The target is subunit IIA of a PTS sugar transporter from Enorma, possibly a single domain of the protein. Its site combines a hydrophobic helical surface (L22, L23, L24, I97, M101) with polar and loop residues, including D21, G25, D28, E98, R104, S105, G106 and K107.

Target sequence: MTQVLVLTHGDFAAGIKSSVDLLLGETDDIGIVALHEGDDIVEFKSKVEQKLEGIDDEEGAFVLVDICGGSPYNTIAQCLQGRNIECLAGVNLPMLIEAVMGARSGKSPQELALLCRTSGEEGIVDVRKRLNIA

The binder is a nanobody, numbered sequentially along its chain, and it starts as: EVQLVESGGGLVQTGGSLRLSCTASGSTGNFYLMGWYRQVPGTQYELVAGIFKDGKTYYEDSVKGRFTISRDNAKNTLYLQMNSLKPEDTGMYYCAGADLDRAKRSWGQGTQVTVSS

Backbone model:
């Protein structure tokens, strides 16, 4: 089963997981690694590598990060070549929900990358326009 | 507060069928996901089948092709059609959903499904 990881600055990974737990029921299949103010970047990288080392290459991993170009993003980018790992930046709640449900349904990292990008984009709605509010 | 009431469990032979029902009362259901959960002894509840507000469905791999989830919005009722039942399907099945208006998960009391060999 594809392993799902969320890597973010601050408490975002824990917070978005908390929302998934409310909506889908408690999950134990979402890995999180957070980078907090004052954290050692080398130690952060080590934590990410430890999460990835526990993953069989046949299972693979699908990784969601908060922003492009930050340390979580740079860390996972260094791990992609030659491995069964896919990553999307710009995580939102629809993306994480799709990742969890898709992984449980046997989707590969490559399938999740396509599905989650679509779900993330479709989950962004201009509310004023949708409701025709002046 | 939303109340969920399950029915339709029972004893059935291997290869048989059951239809579970879950009726919501107390609120007319702004649920993000309504689903059927099975408790695995010594672990958490696992989602067996679910239907999202937008109509998308989810099925656990072990039940795909055998189980069908559906919803009747007029009756506020969730159904699980369980075909080709196996002894491994035996368990307590709970209806549950997240109420978007109350930020709370509601759980039913559970209905027993027992599949004899």
């Amino acid at each position: 089963m594809t392993q799902v990881l969320v890597l973010t600055h601050g408490d975002f990974a824990a917070g978005i997981k908390s929302s998934v737990d409310l909506l889908l029921g408690e999950t134990d299949d979402i890995g999180i690694v957070a980078l907090h103010e004052g954290d050692d970047i080398v130690e952060f990288k080590s934590k990410v590598e430890q999460k990835l080392e526990g993953i069989d290459d046949e299972e693979g991993a699908f990784v969601l990060v908060d922003i492009c170009g930050g340390s979580p993003y740079n860390t996972i980018a260094q791990c992609l070549q030659g491995r069964n790992i896919e990553c999307l930046a710009g995580v939102n709640l629809p993306m994480l929900i799709e990742a969890v449900m898709g992984a449980r349904s046997g989707k590969s990292p490559q399938e999740l990358a396509l599905l989650c990008r679509t779900s993330g984009e479709e989950g962004i709605v201009d509310v004023r326009k949708r409701l025709n509010i002046a | 507060e939303v109340q969920l009431v399950e029915s339709g469990g029972g004893l059935v032979q291997t290869g048989g069928s059951l239809r579970l029902s879950c009726t919501a009362s107390g609120s007319t259901g702004n649920f993000y996901l309504m689903g059927w959960y099975r408790q695995v002894p010594g672990t958490q509840y696992e989602l067996v089948a679910g239907i999202f507000k937008d109509g998308k469905t989810y099925y656990e791999d072990s039940v795909k092709g055998r189980f069908t989830i559906s919803r009747d919005n007029a009756k506020n009722t969730l159904y699980l059609q369980m075909n080709s039942l196996k002894p491994e399907d035996t368990g307590m099945y709970y209806c549950a959903g997240a109420d978007l208006d109350r930020a709370k998960r509601s759980w039913g009391q559970g209905t027993q499904v027992t599949v004899s060999s």

All structures and binding outcomes here come from a prediction model, and none is measured. Each mutant is compared with the parent, the best design up to that point.

## Mutant 1

Y58->R, in CDR2, makes the nanobody much less likely to bind, by the model. The parent's tyrosine lies against target M101 and R104, whereas the mutant cannot be placed reliably. Arginine probably suffers from bringing a positive charge close to that of target R104.

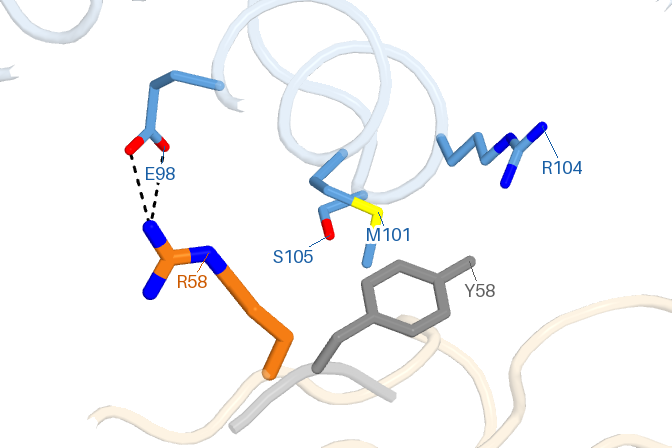
Y58->R beside target E98, M101, R104 and S105, with the old side chain gray, the new one orange and target residues blue. These views use one predicted model apiece and draw its polar contacts as dashes; a bond that most other predictions lack is treated as absent in the text.

## Mutant 2

With A98->I in CDR3, the model rates binding much less likely. The alanine's methyl group touches target L23, and with isoleucine no dependable complex emerges. Although both are nonpolar, there may be no room for the larger, branched side chain.

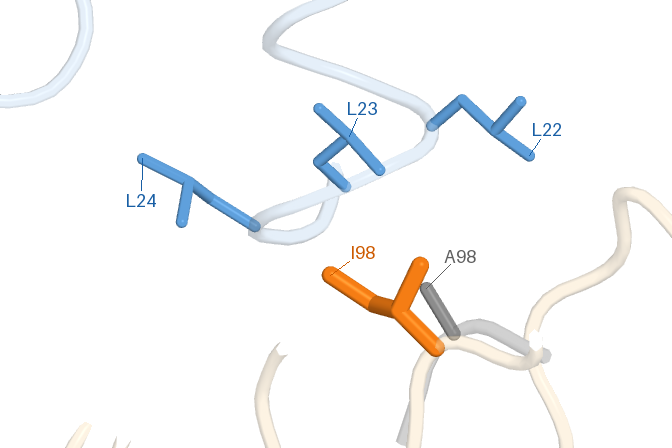
A98->I, laid onto the parent's pose, near target L22, L23 and L24.

## Mutant 3

The CDR1 edit Y32->G is much less likely to bind, by the model. The tyrosine covers target L23 and I97, and without it the docking becomes uncertain. Glycine offers these leucine and isoleucine side chains little cover, and it may also loosen the loop.

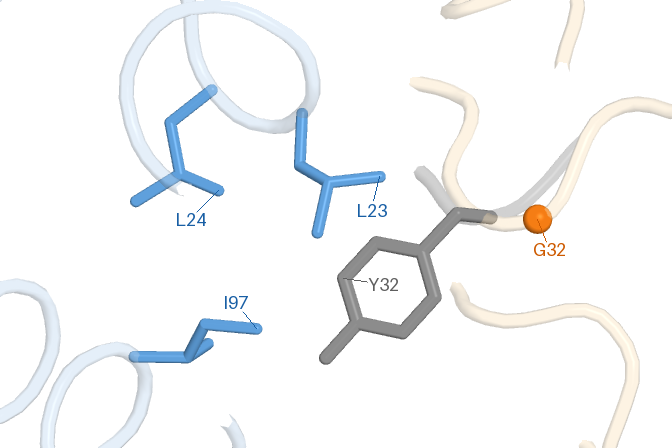
Y32->G with target L23, L24 and I97.

## Mutant 4

F52->M, in CDR2, lowers the modelled likelihood of binding. The phenylalanine rests on target M101, while the mutant has no trustworthy placement. Methionine is also hydrophobic, so the loss suggests that a flat, rigid ring suits this spot better than a flexible chain.

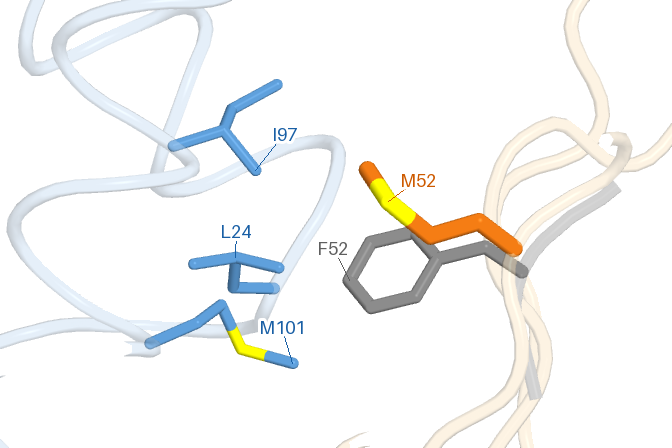
F52->M with target L24, I97 and M101.

## Mutant 5

Y32->F leaves the nanobody about as likely to bind, by the model. Phenylalanine meets target L23 and I97 just as tyrosine does, so the ring seems to matter and the hydroxyl to be dispensable. The parent keeps Y32.

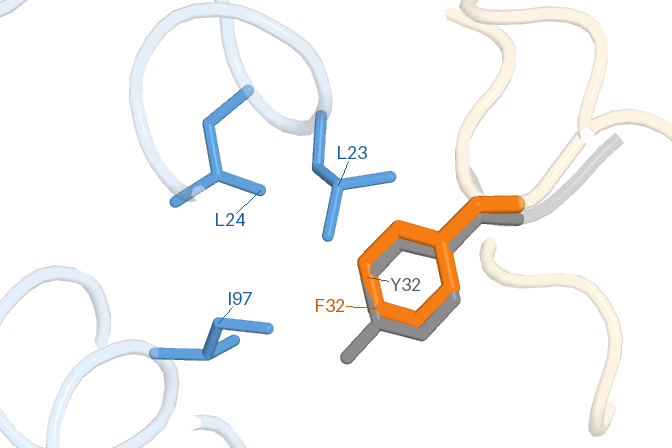
Y32->F against target L23, L24 and I97.

## Mutant 6

For R105->Y in CDR3, predicted binding is far less likely. The arginine hydrogen bonds to the backbone of target L22 and L23 and lies along L22 and G25; the tyrosine mutant finds no convincing pose. Arginine can donate to several backbone carbonyls at once, which a lone hydroxyl probably cannot replace.

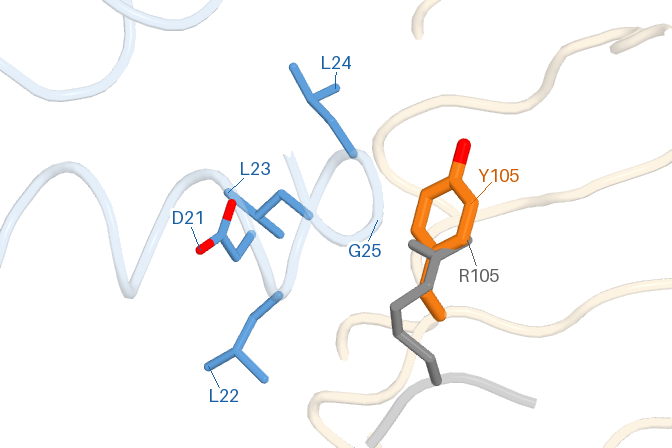
R105->Y near target D21, L22, L23, L24 and G25.

## Mutant 7

Y32->H/L33->F, a pair of CDR1 edits, is more likely to bind, by the model, and becomes the parent. H32 keeps the contact with target L23 but gives up I97. Where L33 touched only target L24, F33 spans L23, L24 and M101.

Elsewhere, binder F52 reaches target L23, the backbone of binder Y59 hydrogen bonds to target S105, and binder D61 meets target G106. Fuller coverage of the hydrophobic surface is a plausible cause, but neither edit is tested alone, so the gain belongs to the pair.

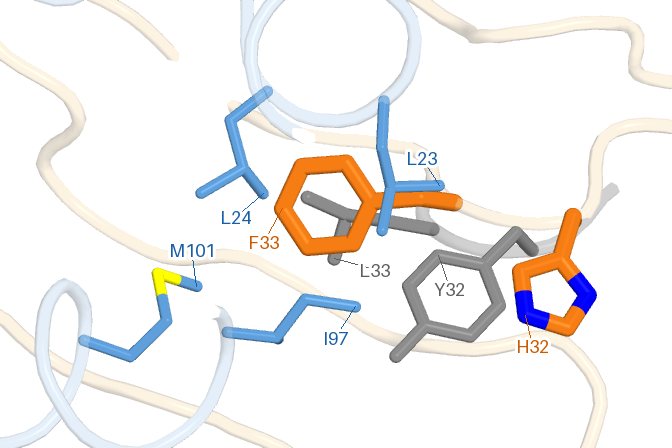
Y32->H/L33->F with target L23, L24, I97 and M101.

## Mutant 8

A98->V is much less likely to bind than the new parent, by the model. Alanine still sits against target L23, and valine leaves the complex poorly defined. Together with the isoleucine result, this points to a tight space that excludes side chains branched near the backbone.

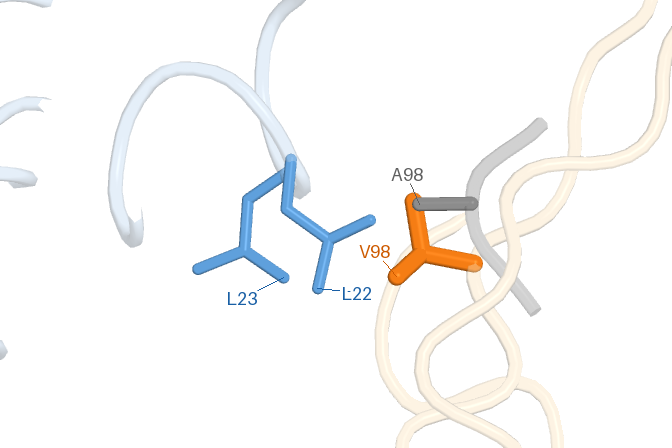
A98->V next to target L22 and L23.

## Mutant 9

After L100->S in CDR3, the model considers binding far less likely. In this parent the leucine contacts target L22, but the serine mutant has no reliable pose. A short polar side chain presumably leaves that nonpolar surface uncovered.

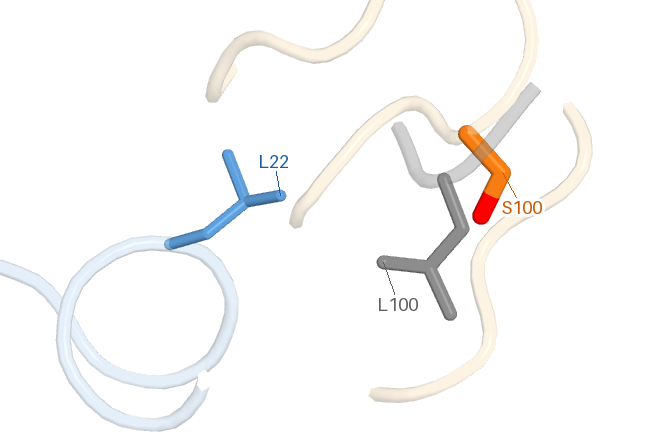
L100->S beside target L22.

## Mutant 10

Y58->N makes little difference to the predicted likelihood of binding, and the parent stays. Here Y58 hydrogen bonds to target E98 and lies against E98 and M101, while asparagine keeps only M101. The contact of binder F52 with target L23 and the backbone bond from binder Y59 to target S105 also disappear. The contacts do not explain why these losses cost so little, but a ring at 58 appears optional.

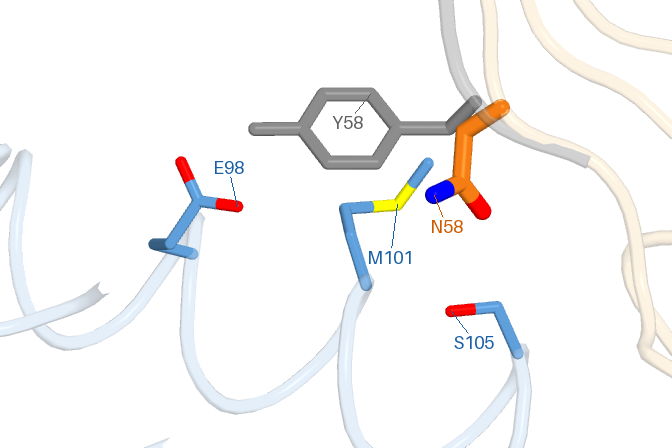
Y58->N with target E98, M101 and S105.

## Mutant 11

With Y58->F the nanobody is more likely to bind, by the model, and the edit is carried forward. Phenylalanine gives up the tyrosine's hydrogen bond and contact with target E98, and lies against M101 and R104. Without its hydroxyl, the ring may settle better on methionine and the arginine side chain. As with asparagine, the bond to E98 seems expendable.

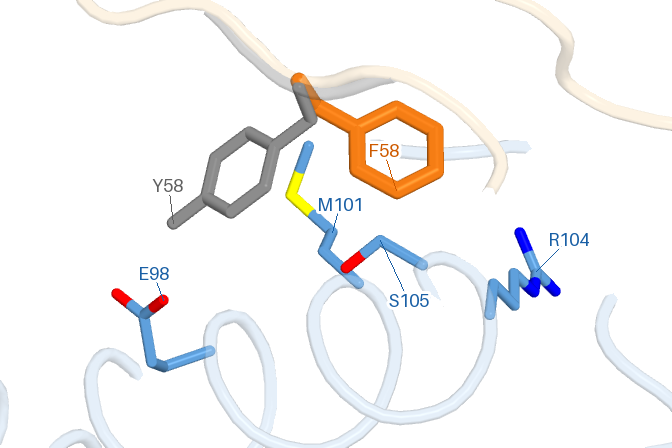
Y58->F among target E98, M101, R104 and S105.

## Mutant 12

L100->M raises the modelled likelihood of binding and gives the next parent. Leucine by now touches both target L22 and L23, and methionine does the same. Binder R105 also regains a hydrogen bond to the backbone of target L22, present in the starting design. Unlike serine, methionine preserves the nonpolar cover, and its flexibility may let CDR3 seat better.

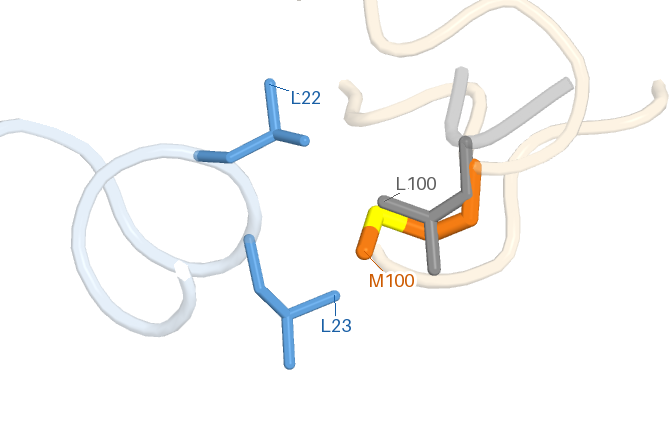
L100->M against target L22 and L23.

## Mutant 13

The CDR1 edit T28->D is about as likely to bind as the parent, by the model, and is not kept. Neither side chain has a lasting contact with the target, so the added charge probably lies too far away to matter.

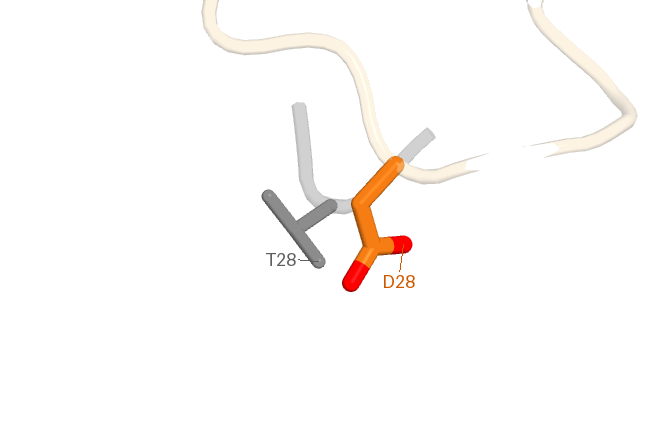
T28->D, with no target residue close enough to be drawn.

## Mutant 14

F33->G/K104->R, in CDR1 and CDR3, makes binding much less likely in the model. The parent's F33 covers target L23, L24 and M101, whereas its K104 only grazes target L22. The mutant cannot be docked with confidence. Removing the ring is the likelier cause, since lysine to arginine is a conservative change at the edge, but the two edits are not separated.

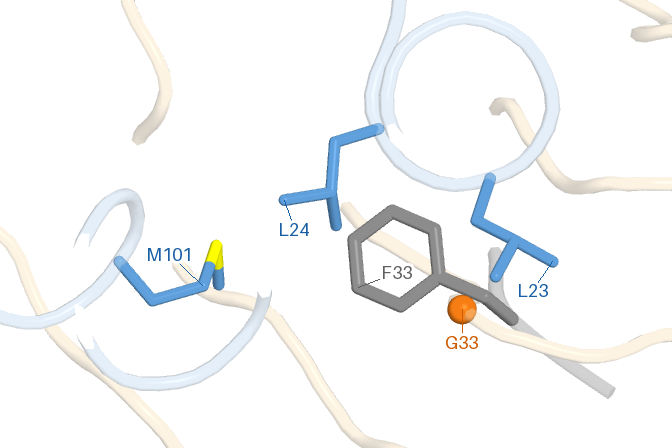
F33->G with target L23, L24 and M101.

## Mutant 15

By the model, K53->S in CDR2 leaves the chance of binding about the same. Neither lysine nor serine consistently reaches the target, which suggests that this charge contributes little. K53 stays.

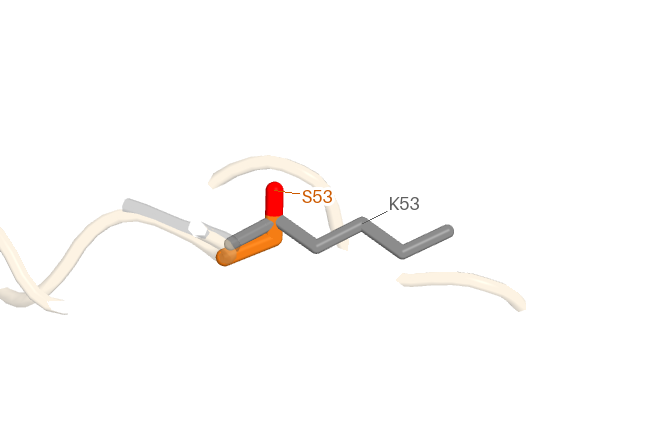
K53->S, with no target residue near enough to show.

## Mutant 16

Y59->S, also in CDR2, is roughly as likely to bind as the parent in the prediction, and is not adopted. The tyrosine only brushes target S105, while S59 hydrogen bonds to it through the backbone. Meanwhile binder F52 loses target L23 and binder K64 no longer lies against target S105. These shifts may cancel, and the side chain at 59 seems to matter little.

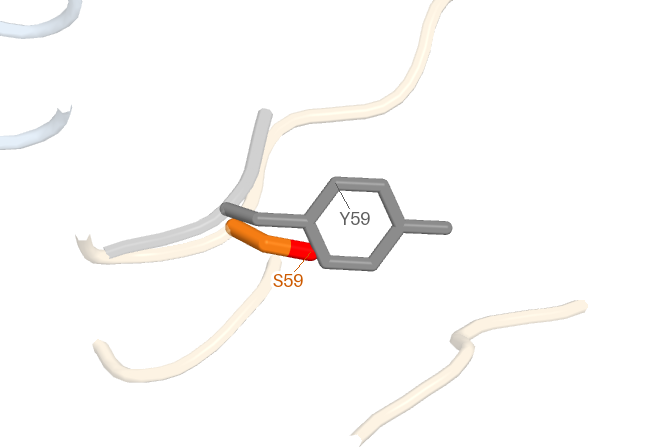
Y59->S, with no target residue within drawing range.

## Mutant 17

F33->Y is much less likely to bind, by the model. Tyrosine touches the same target residues as phenylalanine, L23, L24 and M101, and binder F58 gains a contact with target E98. However, binder Q44 loses its hydrogen bond to target D28, binder R105 loses its bond to the L22 backbone, and binder K64 no longer rests on target S105. The hydroxyl is probably hard to accommodate on this nonpolar surface and may shift the whole nanobody.

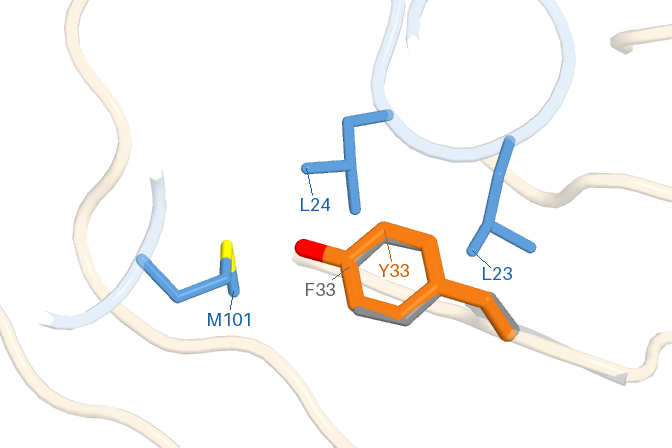
F33->Y against target L23, L24 and M101.

## The final design

The best design overall is mutant 12, carrying Y32->H/L33->F/Y58->F/L100->M. By the model it is much more likely to bind than the start, although its predicted interface is only moderately confident.

Final sequence: EVQLVESGGGLVQTGGSLRLSCTASGSTGNFHFMGWYRQVPGTQYELVAGIFKDGKTFYEDSVKGRFTISRDNAKNTLYLQMNSLKPEDTGMYYCAGADMDRAKRSWGQGTQVTVSS

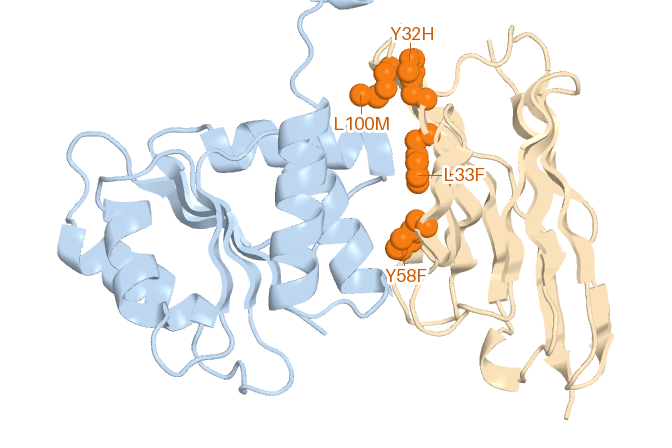
The whole final complex, with the target pale blue, the binder pale orange and the side chains that differ from the start as orange spheres.

## What the target wants

The predictions favor nonpolar cover over target L22, L23, L24 and M101. On the binder, that means phenylalanine at 33 across L23, L24 and M101, at 52 against L23 and M101, and at 58 along M101, R104 and S105. In CDR3, they favor a small alanine at 98 against target L23 and a long hydrophobic side chain at 100, with methionine ahead of leucine. Binder position 32 accepts tyrosine or phenylalanine, or histidine in combination with F33.

Polar contacts surround this core, and the predictions favor keeping arginine at binder 105 to bond with the backbone of target L22 and L23. Other modelled links are not tested by any edit: binder Y37, D61 and K64 bond to the backbone of target L24, R104 and S105 respectively, binder Q44 bonds to target D28, and binder K56 forms a salt bridge with target E98. Binder K64 also lies near the like charge of target K107.

The substitutions tried at binder 28, 53 and 59 make little predicted difference. The changes to avoid, by the model, are glycine at 32, a hydroxyl on the ring at 33 and probably glycine there too, methionine at 52, arginine at 58, branched side chains at 98, serine at 100 and tyrosine at 105.